The target is an FG-GAP repeat-containing protein from Parafilimonas, or possibly one domain of it, and the binder is a 115-residue nanobody.

Target sequence: MMLLPNIFHKYRCMKPSLFFTCLFLFIFSTVQSAAQSKKFDTTVKMGEQGFRVECNNKNADKNEVTVSPINLQVSGRKPSFSVYGKVLNAFTDDMNDDGRPDLAICVYSGDNDAIGSVVAISYNADKGFDPIFFPDIYLDAKIREGYKGYDVFSPLTGTLMRKFPVYMPGDAADKPTGGTRVVQYKAMMENGRQSFKVLRSYDTK

Starting nanobody: QVQLQESGGGLVQPGGSLRLSCAASGSISDILWLGWYRQPPGKQREWVATISIGGRTSYADSVKGRFAISRDNAKNTVYLQMNDLKPEDTAVYYCNAYQTGRESWGQGTQVTVSS

Modelled complex:
């Protein structure tokens, strides 16, 4: 049975006619193999410049990310660092208004990899990569109300957008009824660090 | 979560120098931001200096040109070299680490600048 995509290539209809007779009895009784984790290896660009992001996602809690510049003049080694969760997405935009691509890495943790966060890195030709701090949603009482994860992050014109379903009291895990909360962040300098700050937050639906 | 311990504080005369050290319980090589904060007597904690994983340093205006932050990844230690110390530099100095959604603070070390 196909899972949705044309998995046809994996099964290739290997002219199996009579080969499966004996072995099929065992396969019927044993069930399955499953991919436990998926390697993340993705290139994201703004014009001709960007980043290759690699994470093997083998660990449940802590994984190492390697970032390789694309058409950016950077001296020294490729940056590698730990994230607490799995890397499931990445994108680039000019998030700090310096005219250069910046990288956002979307990291998911907790049950069902539901709790999203961002590790963001700007590029500086003289000093290499410089991080952008991303705030903990649980420190904002207004924004966290009804939050149970399933965040989707995206760029919007030099800002970072975060969207997630809002759960009302009594909602089942698969049936949030509070609509969608949208949070928009802008990178600003604070205490010698680039930091995402909430510009606005609102609910839709 | 890394644990941090400061040392090197003490009493120094105006114009003098001190070097603070912050020993980490584990590797600092992949910590995104390391920094120093201070709390002057009767005042709230204020930012002093930061160093990023890429080595970019930043300083509060009040210490710029006099203080230097550095990191030694091989020794898992962060330093604050403080030169030309002034009475207004008197404070408890705290080491800080930011690692991908986690923040750690040291216990603090007292610096007193007095005749």
């Amino acid at each position: 049975m196909m899972l949705l995509p044309n998995i046809f290539h994996k099964y290739r209809c290997m002219k199996p006619s009579l080969f499966f007779t004996c072995l099929f009895l065992f396969i019927f009784s044993t069930v399955q193999s499953a991919a436990q984790s998926k390697k993340f290896d993705t290139t994201v660009k703004m014009g001709e410049q960007g980043f290759r992001v690699e994470c093997n996602n083998k660990n449940a809690d802590k994984n190492e990310v390697t970032v390789s510049p694309i058409n950016l003049q950077v001296s020294g080694r490729k940056p590698s660092f730990s994230v607490y969760g799995k890397v499931l997405n990445a994108f680039t935009d000019d998030m700090n208004d310096d005219g250069r691509p910046d990288l956002a890495i979307c990291v998911y943790s907790g049950d069902n990899d539901a709790i999203g966060s961002v590790v963001a890195i700007s590029y500086n030709a003289d000093k290499g990569f410089d991080p952008i701090f991303f705030p903990d949603i649980y420190l904002d009482a207004k924004i966290r109300e009804g939050y149970k994860g399933y965040d989707v992050f995206s760029p919007l014109t030099g800002t970072l957008m975060r969207k997630f379903p809002v759960y009302m009291p009594g909602d089942a895990a698969d049936k949030p009824t509070g609509g969608t909360r949208v949070v928009q962040y802008k990178a600003m300098m604070e205490n010698g660090r680039q930091s995402f700050k909430v510009l606005r937050s609102y609910d839709t639906k | 979560q890394v644990q941090l311990q400061e040392s090197g504080g003490g009493l120094v005369q105006p114009g003098g120098s001190l070097r603070l050290s912050c020993a980490a319980s584990g590797s600092i090589s992949d910590i995104l931001w390391l920094g120093w904060y201070r709390q002057p007597p009767g005042k709230q904690r204020e930012w002093v200096a930061t160093i990023s994983i890429g080595g970019r340093t930043s300083y509060a205006d009040s210490v710029k040109g006099r203080f230097a932050i550095s990191r030694d990844n091989a020794k898992n230690t962060v330093y604050l070299q403080m030169n030309d110390l002034k009475p207004e530099d008197t404070a408890v100095y705290y080491c800080n680490a930011y690692q991908t959604g986690r923040e750690s603070w040291g216990q603090g070390t007292q610096v007193t600048v007095s005749s």

The site combines strand residues of the target, including F81 to Y84, V119, D130, P131 and R193, with loop residues such as F133, N191 and G192. It offers aromatic and aliphatic surfaces, exposed backbone and charges of both signs. Numbering runs sequentially along each chain, not by an antibody scheme.

All structures and outcomes here are computed rather than measured, with each effect judged by comparing modelled interfaces. Each step mutates the nanobody and is compared with the baseline, the best design up to that point.

## Step 1: W33H, I53L, R56Q

With W33H in CDR1 and I53L and R56Q in CDR2, predicted affinity is far lower. Histidine keeps tryptophan's contacts with target P131 and R193 but not D130, and leucine trades target P131 for F81. Glutamine hydrogen-bonds to the target's K127 backbone but cannot replace arginine's salt bridge to D130, which also loses its hydrogen bond from binder S52. Poorer pairing of this acid is a plausible cause. The starting design remains the baseline.

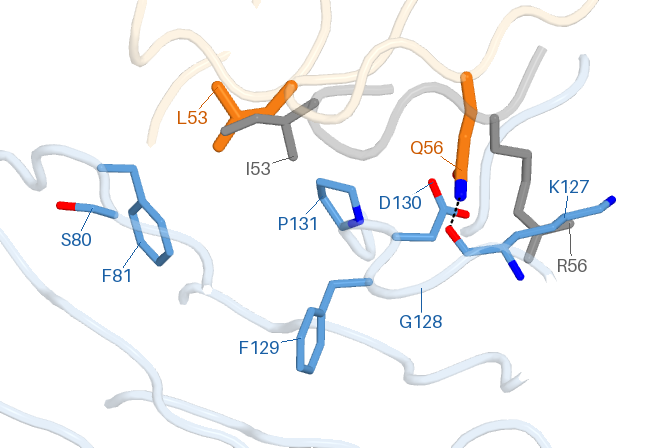
R56Q and I53L near target F81, K127, D130 and P131, with old side chains gray, new ones orange and target residues blue. Each close-up shows one of several predicted models, with close polar atoms joined by dashes; the description keeps to bonds found in a majority of the models.

## Step 2: T100I

T100I, in CDR3, is predicted to weaken binding and is dropped. Isoleucine touches target V83 and V119 just as threonine does, so the added hydrophobicity finds no new partner. Binder D30 now lies near target E64, a possible repulsion, but the contacts offer no firm explanation.

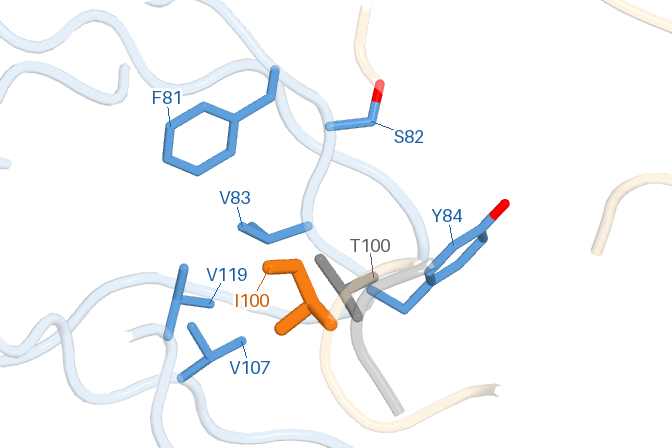
T100I beside target V83, Y84, V107 and V119.

## Step 3: D30E, L32V, T50S

D30E and L32V in CDR1, with T50S in CDR2, come out far behind in the prediction. In the baseline, binder D30 hydrogen-bonds to target S82, L32 lies against target F81 and P131, and T50 grazes target N191 and G192. The variant cannot be placed reliably, so its contacts are unknown, and it is discarded.

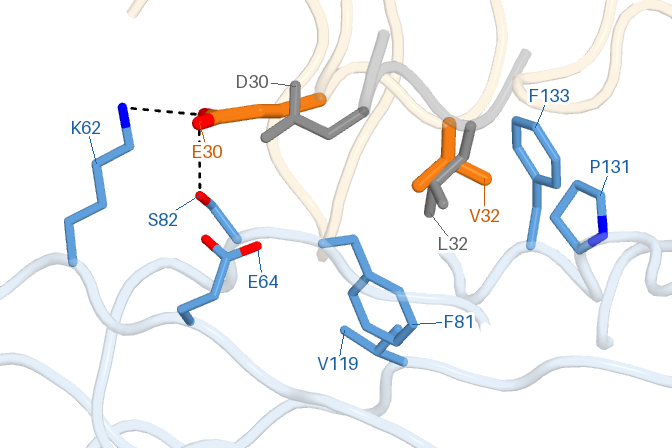
D30E and L32V near target E64, F81, S82 and P131.

## Step 4: L32Y, Y98M

L32Y, paired with Y98M in CDR3, leaves predicted affinity about the same. Tyrosine keeps leucine's contact with target P131 but loses F81, while methionine at 98 meets target R193 instead of F133. Binder D30 releases target F81 and S82, and binder T50 gains target G192. Gains and losses may cancel, and the baseline stands.

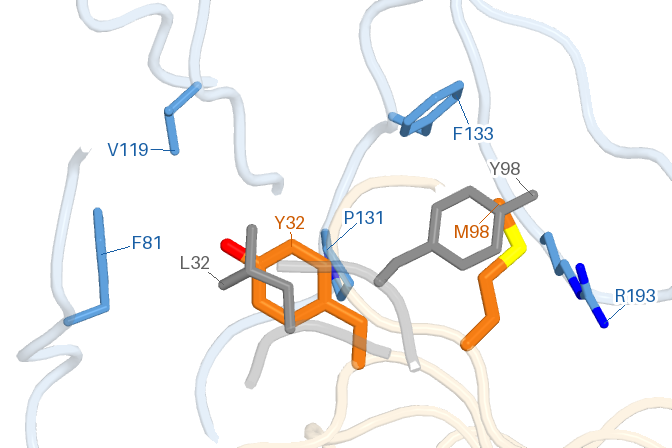
L32Y and Y98M among target F81, P131, F133 and R193.

## Step 5: D30S, W33F, S58T

Together, D30S, W33F and the CDR2 mutation S58T are predicted to stabilize the complex. Serine stays against target F81, without aspartate's hydrogen bonds to S82. Phenylalanine gives up target D130 but adds F133 to P131 and R193, and threonine preserves the hydrogen bond to the target's G192 backbone.

A compact, nonpolar ring may suit this proline and aromatic surface, and removing a negative charge near target E64 may help, though neither effect is isolated. All three mutations enter the baseline.

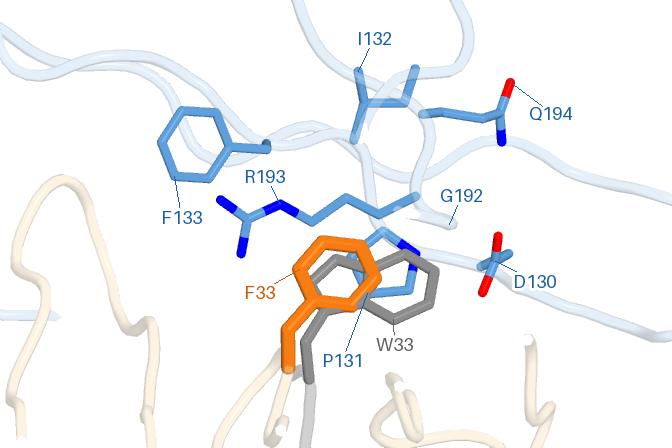
W33F beside target D130, P131, F133 and R193.

## Step 6: S30G, F33Y, T58F

S30G, F33Y and T58F are expected to reduce affinity sharply. Glycine loses target F81. Tyrosine hydrogen-bonds to the backbone of target P131 and Q194 but leaves F133, and phenylalanine at 58 touches target G192 without threonine's hydrogen bond. The nanobody shifts, and its Y98 and Q99 lose backbone hydrogen bonds to target F134 and S82, respectively. New bonds apparently need not repay those they displace. None of these mutations is kept.

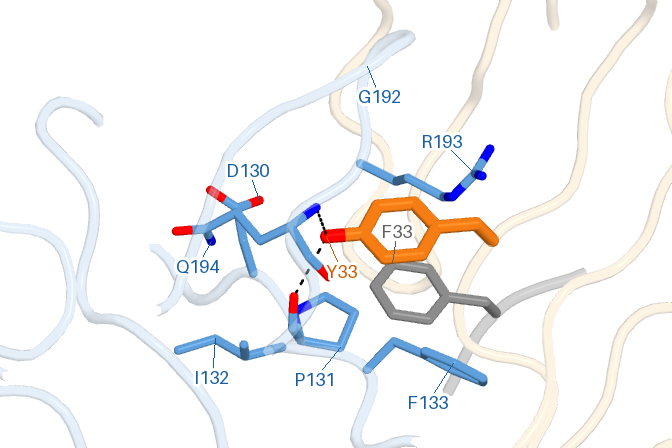
F33Y near target P131, F133, R193 and Q194.

## Step 7: F33H, T100I

Combining F33H with T100I is predicted to destabilize the complex greatly. The baseline has F33 against target P131, F133 and R193, and T100 against target V83, V107 and V119, but the variant has no dependable placement. T100I already fell behind alone, so histidine's share of the loss is uncertain. The baseline holds.

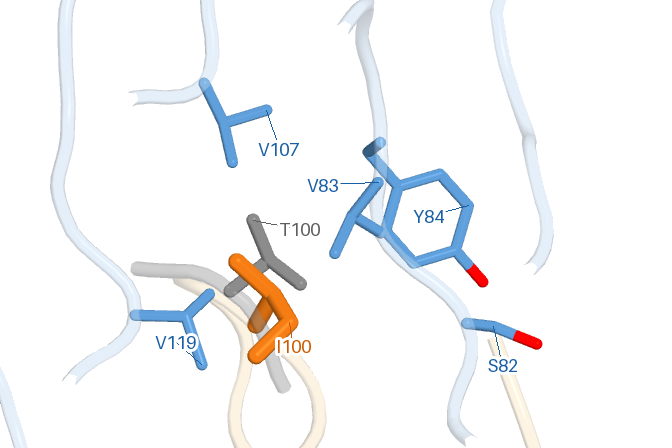
T100I near target V83, V107 and V119.

## Step 8: L32V, G101D

Predicted affinity is much lower with L32V and the CDR3 mutation G101D, and both are dropped. Leucine reaches target F81 and P131, while glycine skims target S117, F134 and D136. The variant's position is too uncertain to read contacts from. Valine may be too short, or the new aspartate may be repelled by target D136.

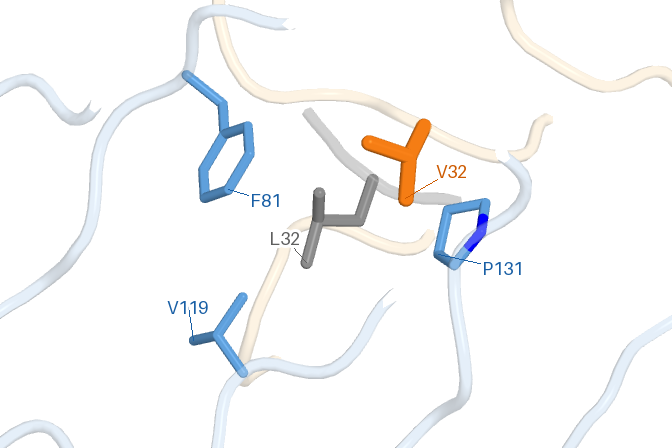
L32V beside target F81, V119 and P131.

## Step 9: T57I, N96D

T57I in CDR2 and N96D in CDR3 come out ahead in the prediction. Position 57 has no lasting target contact before or after. Asparagine at 96 only brushes target R193, whereas the similarly sized aspartate forms a salt bridge with it. Binder I53 also gains target F81, and binder Y98 settles against target F134. The charge pair is the likeliest explanation, although it is not tested alone. Both mutations are carried forward.

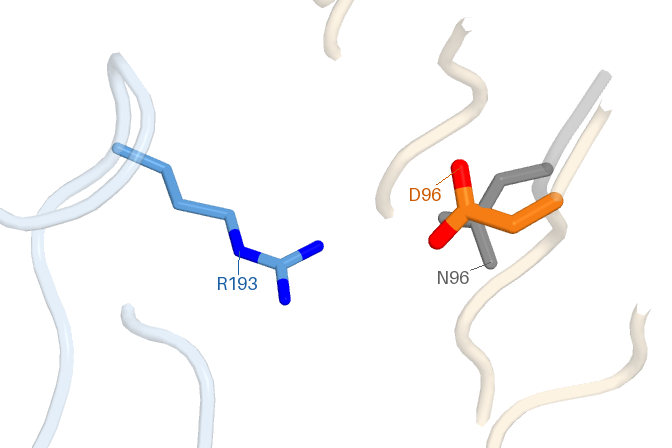
N96D beside target R193.

## Step 10: S30V, R56Q

The pair S30V and R56Q is predicted to weaken binding. Valine keeps target F81 but lacks the hydroxyl that, in this baseline, hydrogen-bonds to target S82. Glutamine hardly reaches the target, giving up arginine's salt bridge to D130 and hydrogen bond to the G192 backbone. Binder L32 and I53 also leave target F81. As in step 1, the lost charge pair is a suspect, and the baseline is retained.

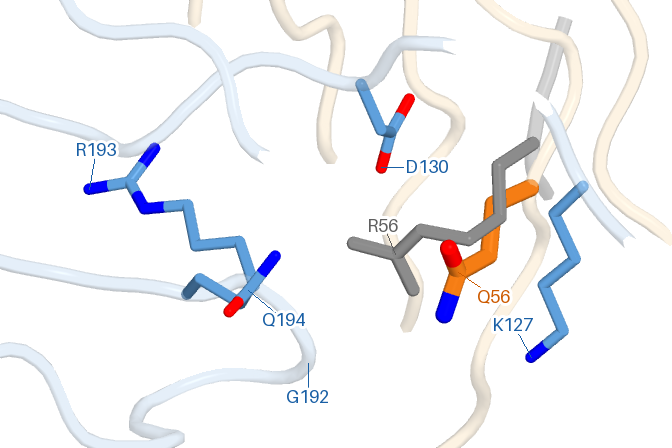
R56Q near target K127, D130 and G192.

## Step 11: F33Y, Y98H, Q99R

F33Y, with Y98H and Q99R in CDR3, comes out far behind in the prediction. Tyrosine at 33 again bonds to the backbone of target P131 and Q194. Histidine turns to target R193, abandoning Y98's contacts with target F133 and F134. Arginine merely grazes target F133, where glutamine held target S82 and Y84. The nanobody shifts, and its S30 and L32 leave target F81. Losing these CDR3 anchors probably matters, and the variant is set aside.

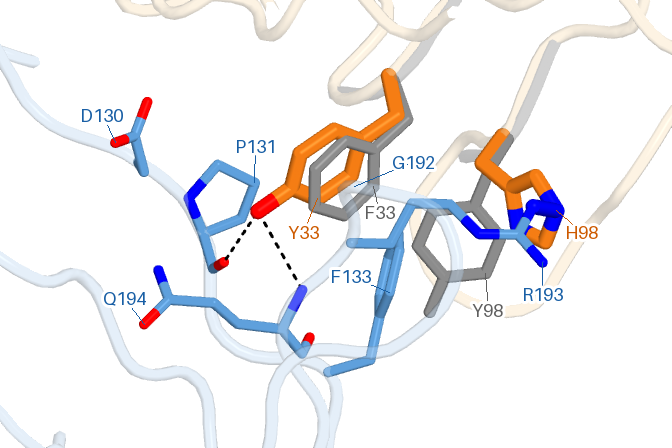
F33Y and Y98H near target P131, F133, R193 and Q194, with the old binder laid onto the new pose.

## Step 12: I53D, G54D

The CDR2 mutations I53D and G54D are expected to reduce affinity greatly. Isoleucine rests on target F81 and P131, and glycine lightly touches target F129. No trustworthy arrangement emerges for the variant. Aspartates would plausibly be costly to bury against these nonpolar residues, especially near target D130. Neither is kept.

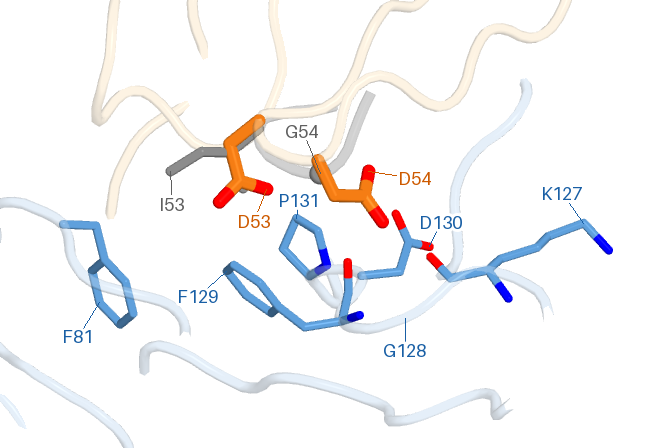
I53D and G54D near target F81, F129, D130 and P131, with the variant laid onto the earlier design's pose.

## Step 13: R102K

R102K, in CDR3, is expected to enhance affinity. In the baseline, arginine has no consistent partner on the target, whereas lysine lies against target D136 and forms a salt bridge. Both side chains are positive, so the benefit presumably comes from how lysine positions its charge. This mutation acts alone, earns the credit and joins the baseline.

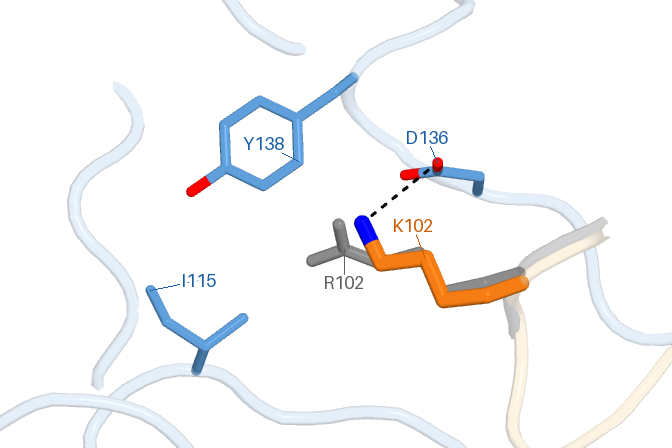
R102K near target I115, D136 and Y138.

## Step 14: S30K, L32M, I53L

With S30K, L32M and I53L, predicted affinity is lower. Lysine forms a salt bridge with target E64 and touches S80 and F81, but leaves S82. Methionine keeps target V119 and P131 while losing F81, which leucine at 53 picks up. Binder T100 switches its hydrogen bond from the target's Y84 backbone to that of S82. These exchanges do not clearly explain the loss, but they show that a new salt bridge is no guarantee. The baseline is unchanged.

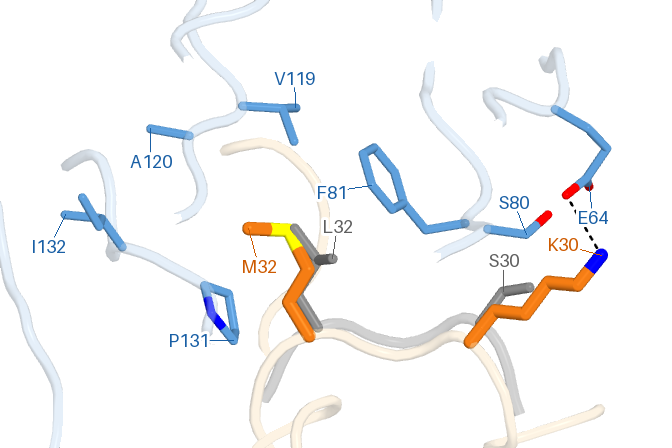
S30K and L32M among target E64, S80, F81, V119 and P131.

## Step 15: I53W, T100W

I53W and T100W are predicted to destabilize the complex severely. Tryptophan at 53 spreads beyond target P131 onto P79, F81 and F129. At 100, it adds target S117 but loses the hydrogen bond to the target's Y84 backbone. Binder L32 leaves target V119, and binder E103 leaves target F133. The large rings may disturb the fit of neighboring residues, and neither is adopted.

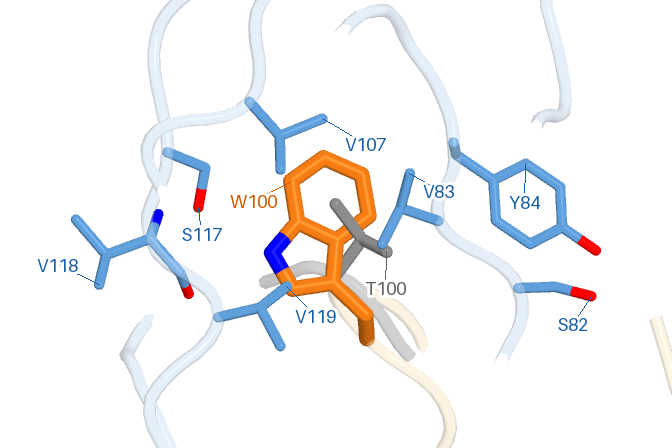
T100W among target Y84, V107, S117 and V119.

## What the target asks of a binder

The best design comes from step 13 and carries D30S, W33F, T57I, S58T, N96D and R102K. It is far ahead of the start in the prediction, and its interface is modelled with confidence.

Final nanobody: QVQLQESGGGLVQPGGSLRLSCAASGSISSILFLGWYRQPPGKQREWVATISIGGRITYADSVKGRFAISRDNAKNTVYLQMNDLKPEDTAVYYCDAYQTGKESWGQGTQVTVSS

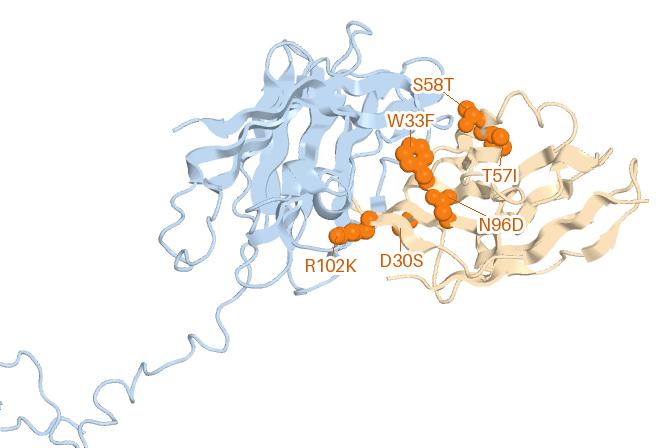
The final complex, with the target pale blue, the binder pale orange and side chains that differ from the start as orange spheres.

The predictions favor moderately sized nonpolar side chains over the target's F81, V119, P131 and F133, supplied by binder L32, F33 and I53, with a small serine at 30. Around them, they favor matched charges: binder R56 with target D130, binder D96 and E103 with target R193, and binder K102 with target D136.

They also favor keeping the binder's hydrogen bonds to target backbone: W47 and T50 to N191, T58 to G192, Y98 to F134, Q99 to S82 and T100 to Y84.

The clearest substitution to avoid is isoleucine at binder position 100. Valine at 32, histidine or tyrosine at 33, glutamine at 56, aspartates at 53 and 54, and tryptophans at 53 and 100 are also disfavored in the predictions, though each appears only alongside other mutations.